Target, a phosphohistidine phosphatase from Aureimonas: MTTHLHLLRHAHSSWAEPGQRDHQRPLDERGRREATRLAGELAARPRAVDRVVCSTATRAVETFDLIRPALPNGFTVEWSDALYAEGVDAYFSALRSAPGSVLLVGHNPTLEELVDSLAPTVESSLQDGIGTANWLTLHHEPVGDDEGAWRLSEIWRP

Starting binder, a 65-residue minibinder: PPGMAVWREVREALPPEFRAEFDGLVEEVMDRNLRKVLGFLREARAMRGSPRERIERLHAIVAAL

Structure prediction before any mutation:
């Protein structure tokens, strides 16, 4: 059972080039700075991560590659086309697939939909939404036979 | 939220291969001005033409923000 869920929205990427395939859009200069600042935060205050599921979109992969050195050793990585293409159900499947702390690297609007579904009581904390390179942590608190409740415990923004 | 239901409706009506690109355009509008998101989604819902043509028009709308 997953007890801690980290969510990372990929860092900034712009629509600078006509005809560019969306899946292949890279980080822009702002996005690289955002991810570098996040890596500094993660190095200064480490978060436990056992497993990473990262969208295959270039902007997500580049974001993860920039922060990866700041994560504790011992995690596994899965590259997921589904987090890019298949909506919120892919995120539910990824978070439920194994116990421990999981990091999902993904996309809006779907990440905001996921948080709304998991923790509807966090509305005021997310009034400004999930920006690029924002890191969220949610905790799962099991309650008897019920699915339990998720609680947002951290939002970090670059 | 009202915008979320319209987003799901438009997204599900698109062929699967266009959905992630549409999500990226919605994402850009969300980043630039949350107040414009619902109008953008309603305009997307009303568009006619092929999915590629509609996506190209949505790109032009976002570029003009």
């Amino acid at each position: 059972m997953t007890t801690h869920l980290h969510l990372l929205r990929h860092a900034h990427s712009s629509w600078a080039e006509p005809g560019q395939r969306d899946h292949q859009r890279p980080l822009d200069e702002r996005g690289r700075r955002e991810a570098t600042r996040l890596a500094g935060e993660l190095a200064a205050r480490p978060r436990a991560v056992d497993r990473v599921v990262c969208s295959t979109a270039t902007r997500a992969v580049e974001t993860f590659d920039l922060i990866r050195p700041a994560l504790p050793n011992g995690f596994t990585v899965e590259w997921s086309d589904a987090l890019y293409a298949e909506g919120v159900d892919a995120y539910f499947s990824a978070l439920r697939s194994a116990p421990g702390s999981v990091l999902l690297v993904g996309h809006n609007p779907t990440l905001e939909e996921l948080v709304d579904s998991l923790a509807p009581t966090v509305e005021s904390s997310l009034q400004d939404g999930i920006g690029t390179a924002n890191w969220l942590t949610l905790h799962h608190e099991p309650v008897g036979d019920d699915e339990g409740a998720w609680r947002l415990s951290e939002i970090w923004r670059p | 939220p009202p915008g979320m239901a319209v987003w799901r409706e438009v997204r599900e009506a698109l062929p699967p291969e266009f959905r992630a690109e549409f999500d990226g355009l919605v994402e850009e509008v969300m980043d630039r001005n949350l107040r414009k998101v619902l109008g953008f989604l309603r305009e997307a819902r009303a568009m006619r033409g092929s999915p590629r043509e509609r996506i190209e028009r949505l790109h032009a709308i976002v570029a003009a923000l």

The site on the target combined strand residue R9, loop residues such as H10, W15 and N108, and helical residues including D22, R59, Y84, A85, P109, T110 and E113. The binder met it mainly with the first two of its four helices. Every structure and binding outcome described here was computed, not measured.

On binder helix 1, M4 lay against target E113, R8 formed a salt bridge with the same glutamate, and W7 covered P109, T110 and E113. Binder R11 hydrogen-bonded to the backbone of target A85. Along helix 2, A20 touched target Y84 and E21 touched D22, while D23, V26 and M30 gathered around target P109. Binder E27 and D31 both paired with target R9. Target W15 was met by binder L25 and E28, and by H59 from helix 4.

Each round made one swap in the current lead, meaning the best design up to that point, and compared the variant with it.

## Round 1: L25G

With L25G, the binder ranked alongside the current lead in predicted binding. The helix 2 leucine had rested against the indole ring of target W15. Glycine, which has no side chain, only grazed that ring, but binder V62 now made contact with it. The new contact may have offset the lost one, or the leucine may have contributed little to begin with. The starting design remained the lead.

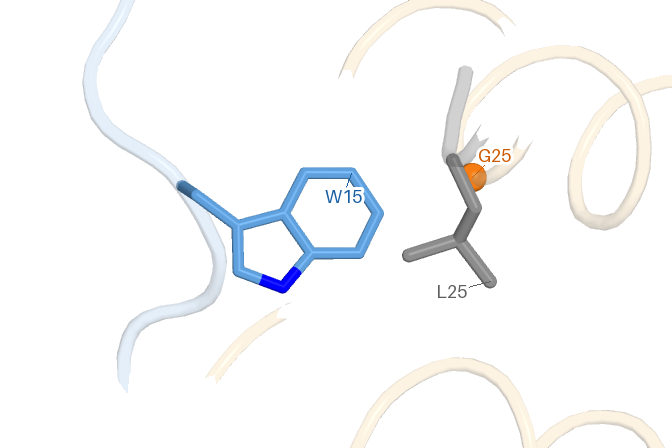
L25G beside target W15, with the old side chain in gray, the new one in orange and target residues in blue. The close-ups each come from a single predicted structure, whose polar contacts are dashed; the discussion ignores those that don't recur across predictions.

## Round 2: E27Q

A quick computational pass on E27Q suggested that it hurt binding badly. Binder E27, on helix 2, had lain against target R9 and N108, formed a salt bridge with R9, and hydrogen-bonded to H10 and to the backbone of N108. With glutamine there, the binder could not be placed reliably on the target.

Glutamine is nearly the same size as glutamate, but it has no charge and replaces one accepting oxygen with a donating amide group. The result therefore pointed to a need for the carboxylate itself, which suits an enzyme that handles negatively charged phosphate. The swap was discarded.

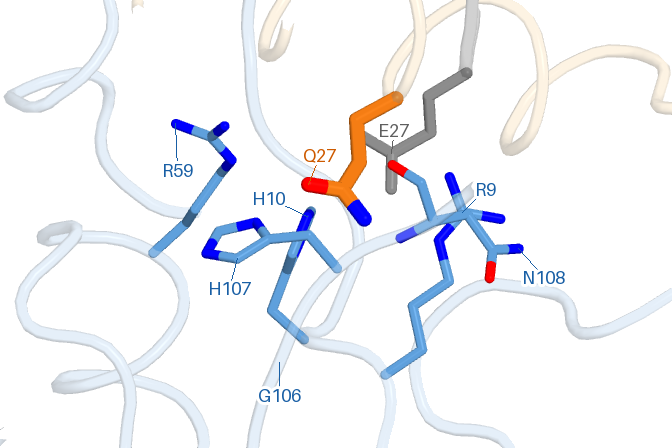
E27Q among target R9, H10, R59, G106, H107 and N108.

## Round 3: E27T

The E27T variant, set against the current lead, was predicted to be a far weaker binder. No dependable binding arrangement emerged, so the threonine's contacts were unknown. Threonine can form hydrogen bonds, but it is neutral and short, and its branching near the backbone is unfavorable in a helix. It probably could not replace glutamate's links to target R9, H10 and N108. The lead kept E27.

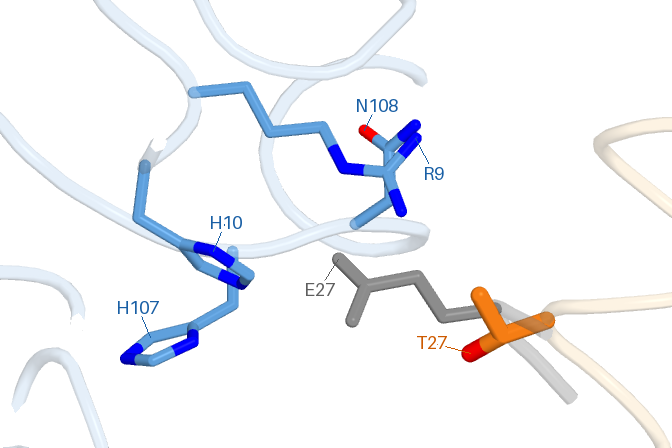
E27T with target R9, H10, H107 and N108.

## Round 4: L34P

Should the binder carry L34P, its affinity for the target was expected to fall. Position 34, in helix 3, had no lasting contact with the target as either leucine or proline. Elsewhere, binder P1 picked up a contact with target D116, and the contacts did not explain the decline. Proline restricts the backbone and lacks an amide hydrogen, so a disturbance of the binder's own fold was one possibility. L34 stayed.

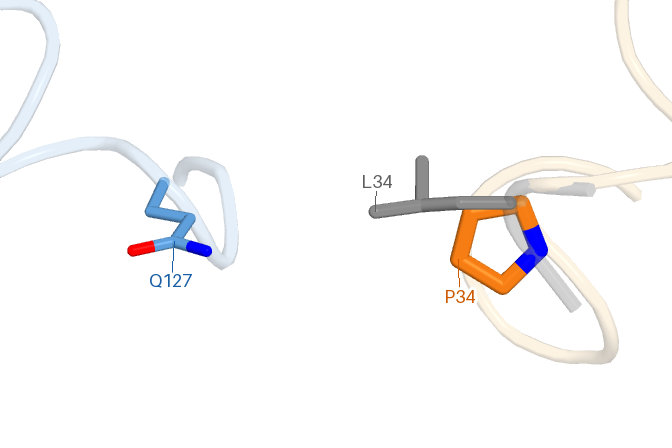
L34P with target Q127.

## Round 5: E27Y

The model indicated that E27Y greatly weakened the interface. Once more, replacing this helix 2 glutamate left the binder without a trustworthy position on the target. Tyrosine has a hydroxyl, but it is uncharged and sits on a bulky, rigid ring. Crowding may have added to the problem, although the simplest explanation covering glutamine, threonine and tyrosine was the missing carboxylate next to target R9. The variant was set aside.

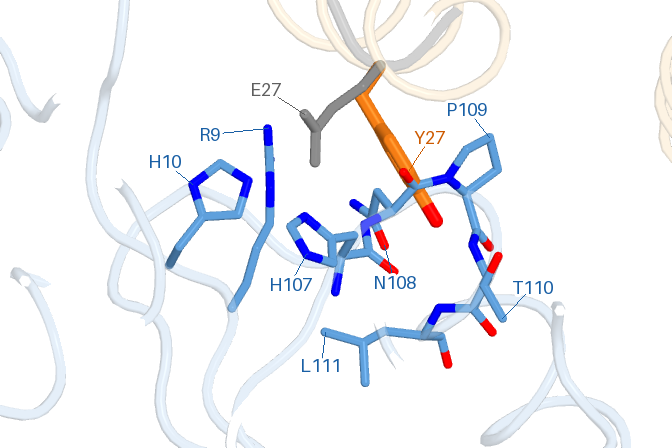
E27Y laid onto the earlier design's pose, near target R9, H10, H107, N108 and P109.

## Round 6: D23Y

Following D23Y, the target was predicted to be bound far worse than by the current lead. The helix 2 aspartate had sat against target P109, whereas the tyrosine lay against target E86. The effect reached helix 1, where binder R11 lost its hydrogen bond to the backbone of target A85 and formed a salt bridge with E113.

The large ring probably did not fit the space that aspartate occupied and disturbed the neighboring arginine. Gaining a salt bridge was no guarantee of a better interface, and D23 was retained.

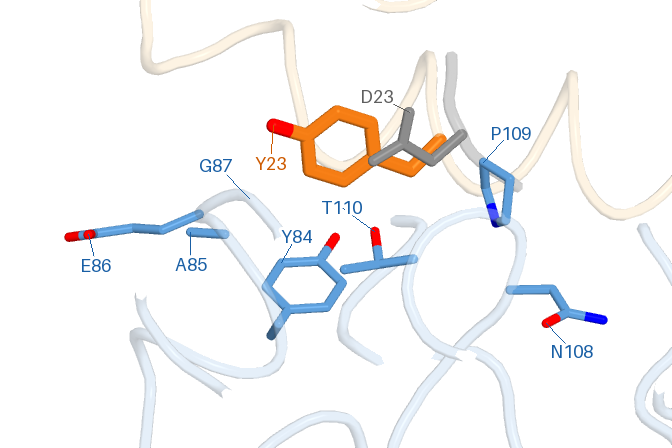
D23Y near target Y84, A85, E86, G87 and P109.

## Round 7: D31N

With D31N, the binder ranked far below the current lead in modelled binding. D31, one helical turn beyond E27, had formed its own salt bridge with target R9. Asparagine held no persistent contact with the target, and the binder shifted. E27 also lost both its packing against target N108 and its hydrogen bond to that residue's backbone.

Because asparagine closely matches aspartate in shape, the lost charge was the likely cause. The pairing of D31 with R9 seemed to help hold E27 in position as well. The swap was not kept.

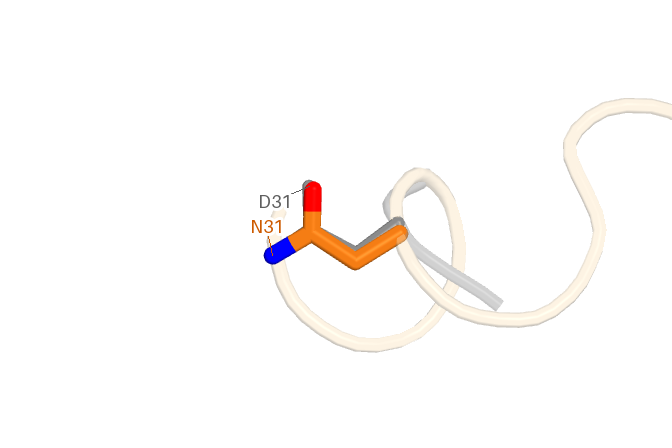
D31N with the old binder laid onto the new pose and no target residue close enough to be drawn.

## Round 8: N33D

A quick pass on N33D predicted that it helped binding. Position 33 lay in the loop between helices 2 and 3, and neither residue there engaged the target consistently, so the contacts offered no explanation. Aspartate often stabilizes the start of a helix, and an added negative charge can act over a distance, but both ideas remained conjecture here. The N33D variant became the current lead.

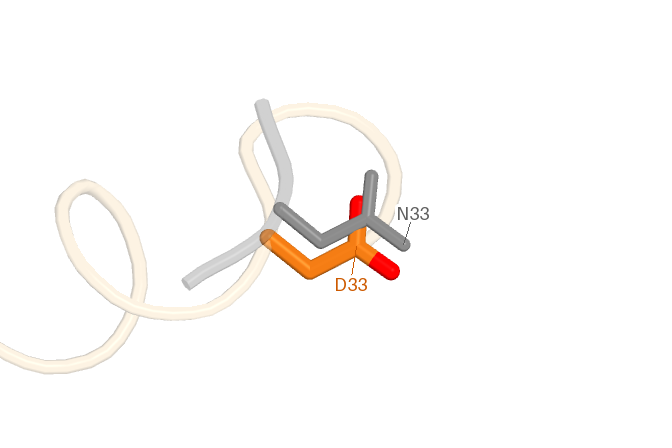
N33D, with no target residue close enough to be drawn.

## Round 9: G24S

The G24S variant, set against the current lead, was computed to be a stronger binder. In helix 2, glycine had only brushed target W15, D22 and R25. Serine packed against W15 and formed hydrogen bonds with both D22 and R59.

A hydroxyl can donate a hydrogen bond to a carboxylate while accepting one from an arginine, which makes it a good match for these oppositely charged neighbors. Serine was probably also small enough to fill the gap without pushing the helix away. The current lead now carried N33D+G24S.

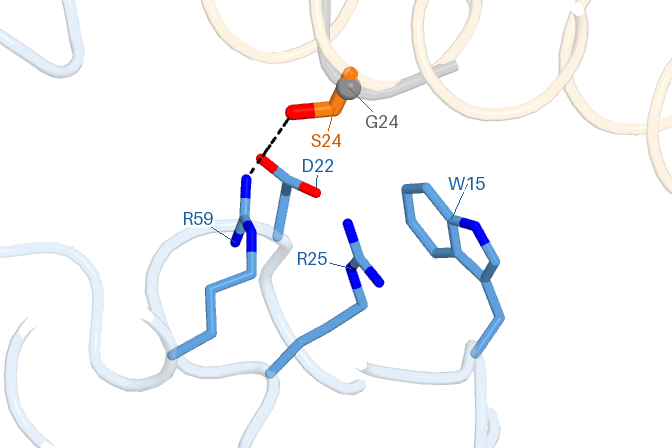
G24S among target W15, D22, R25 and R59.

## Round 10: R11S

Should the binder carry R11S, its predicted affinity would drop sharply. The long helix 1 arginine had reached the backbone of target A85, while serine made no regular contact with the target. The binder moved: M4 lost target E113, and W7 lost T110 and E113. New contacts appeared between W7 and target N108, E21 and target W15, and D31 and target H12, but they did not make up the difference.

R11 appeared to tether helix 1 in place. Its bond to A85 had also vanished with D23Y, which supported that reading. The lead kept the arginine.

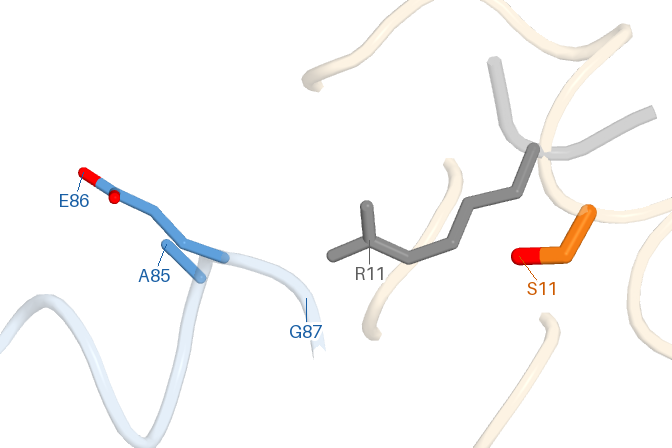
R11S beside target A85, E86 and G87.

## Round 11: A20G

According to the model, A20G left binding about as strong as before. The alanine's methyl group, early in helix 2, had rested on target Y84. Glycine made only glancing contact with target D22, Y84 and A85. The methyl evidently contributed little, but removing it brought no advantage, so A20 remained.

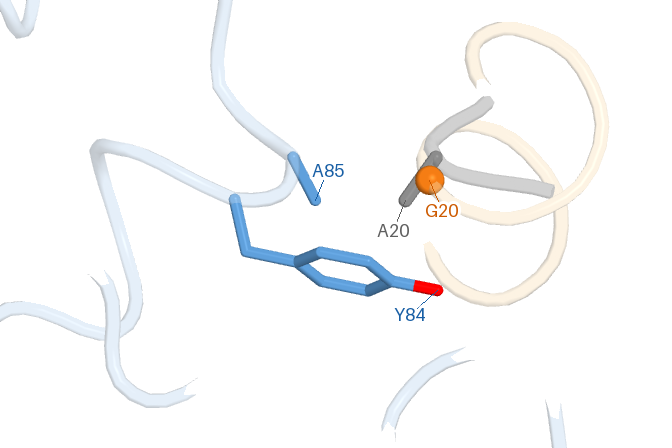
A20G beside target Y84 and A85.

## Round 12: R19E

Following R19E, the target was expected to be bound much worse than by the current lead. The helix 2 arginine had no stable contact with the target, yet the glutamate variant could not be positioned with confidence. No lost contact accounted for this. Reversing the charge might have caused repulsion from acidic target residues such as E86, or upset charge pairing within the binder. The swap was dropped.

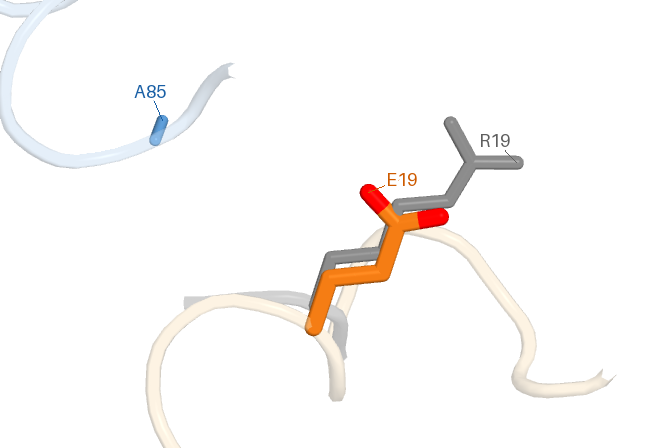
R19E near target A85.

## Round 13: E43Q

With E43Q, the binder ranked level with the current lead in predicted binding. This helix 3 position stayed clear of the target before and after the swap. The same glutamate-to-glutamine change had been very costly at position 27, presumably because that carboxylate had direct partners on the target. The lead was unchanged.

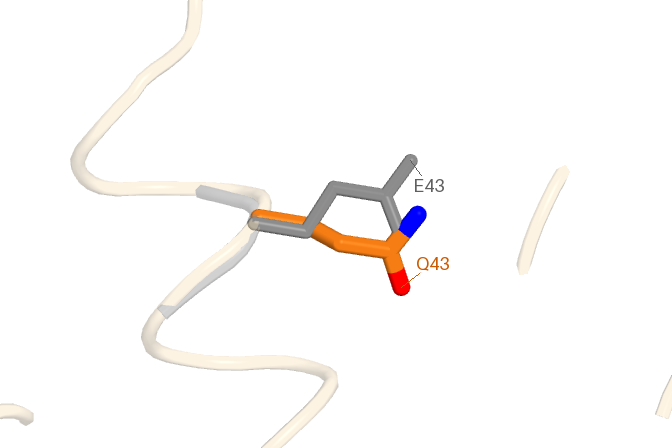
E43Q, with no target residue near enough to be shown.

## Round 14: A64R

On a quick computational pass, A64R seemed neutral for binding. Near the end of helix 4, neither alanine nor arginine held a contact with the target. Both residues suit a helix, and the longer, charged side chain probably extended into solvent. The lead kept A64.

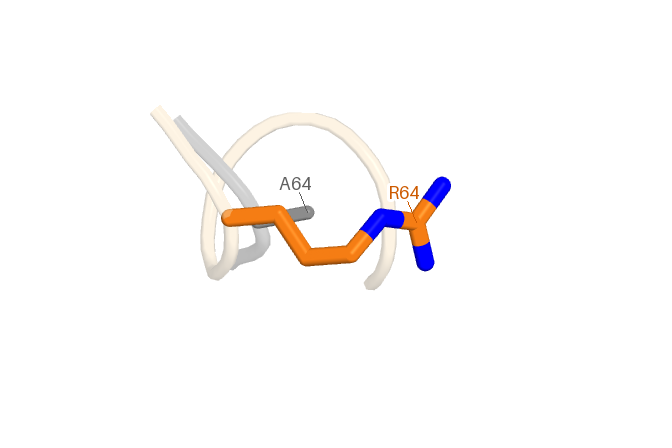
A64R, with no target residue within drawing range.

## Round 15: V37T

The V37T variant was predicted to bind about as well as the current lead. Threonine kept valine's branched shape while adding a hydroxyl to helix 3, and neither residue made sustained contact with the target. Binder M30 lost its contact with target N108 at no evident cost, which suggested that this contact was a minor one. The swap was not carried forward.

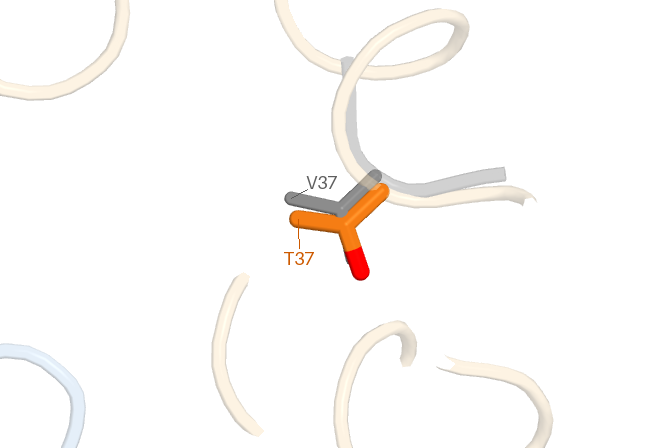
V37T, with no target residue close enough to appear.

## Round 16: E27T

Should the current lead, now with N33D+G24S, carry E27T, its affinity was expected to fall steeply. As in round 3, the threonine variant had no reliable placement on the target. The two adopted swaps thus did not appear to relieve the dependence on glutamate's bonds to target R9, H10 and N108. E27 stayed.

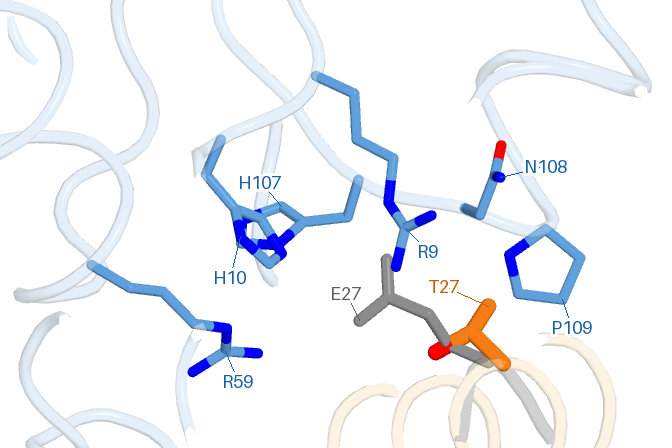
E27T laid onto the earlier design's pose, near target R9, H10, R59, H107, N108 and P109.

## Round 17: L65V

The model indicated that L65V left the strength of the interface essentially intact. This was the binder's C-terminal residue, just past helix 4, and it formed no lasting target contact in either form. Trading one hydrophobic side chain for a smaller one there probably changed little that the target could sense. L65 was retained.

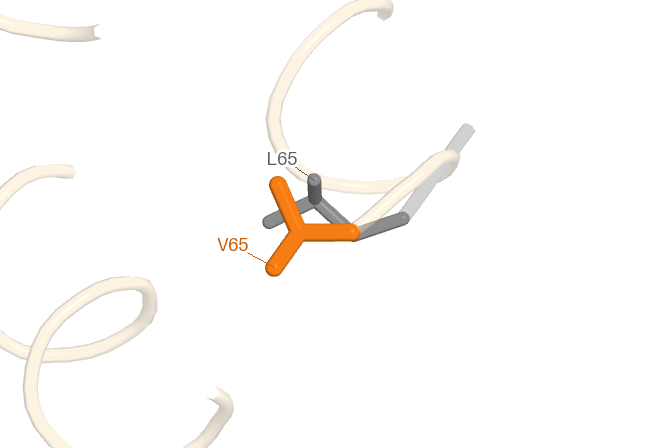
L65V, with no target residue near enough to be drawn.

## Round 18: A20L

Following A20L, the target was predicted to be bound far worse than by the current lead. Alanine had fitted against target Y84, but with leucine no credible complex was found. Since glycine had been tolerated here, the likely constraint was space: helix 2 seemed to pass too close to target Y84 and A85 to admit a large side chain. The lead kept A20.

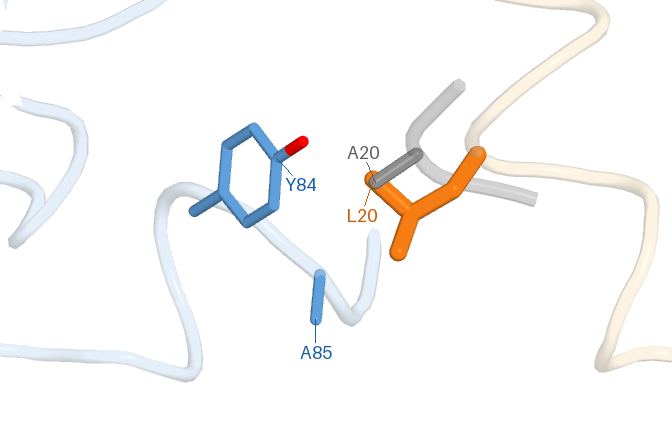
A20L next to target Y84 and A85.

## The resulting design

The best design overall carried N33D+G24S. It ranked far above the starting binder in predicted binding, and its interface was modelled with confidence.

Final sequence: PPGMAVWREVREALPPEFRAEFDSLVEEVMDRDLRKVLGFLREARAMRGSPRERIERLHAIVAAL

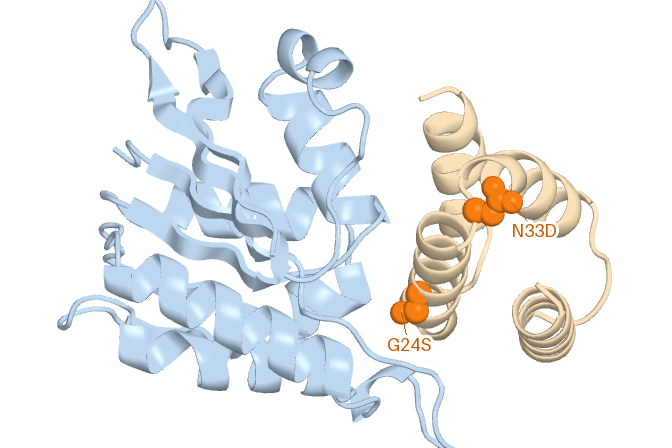
The whole final complex, with the target in pale blue, the binder in pale orange and the side chains changed by N33D+G24S as orange spheres.

## What the target wants from a binder

The predictions favor two acidic residues on helix 2 facing target R9: glutamate at binder position 27, which also bonds to target H10 and the N108 backbone, and aspartate at 31. Even their closest neutral counterparts fared far worse. They also favor serine at 24, linking target D22 and R59 beside W15, and arginine at 11, reaching the A85 backbone. Aspartate at 33 was preferred to asparagine for reasons the contacts did not reveal.

Binder M4, W7 and R8 around target E113, and V26 and M30 against target P109, completed much of the modelled interface, although they were never varied. Positions 25, 37, 43, 64 and 65 each tolerated the one swap tried.

The predictions argue against bulky side chains at binder positions 20 and 23, glutamate in place of R19, and proline at 34. Above all, they favor preserving the carboxylates that meet R9 and keeping side chains small where helix 2 runs close to the target.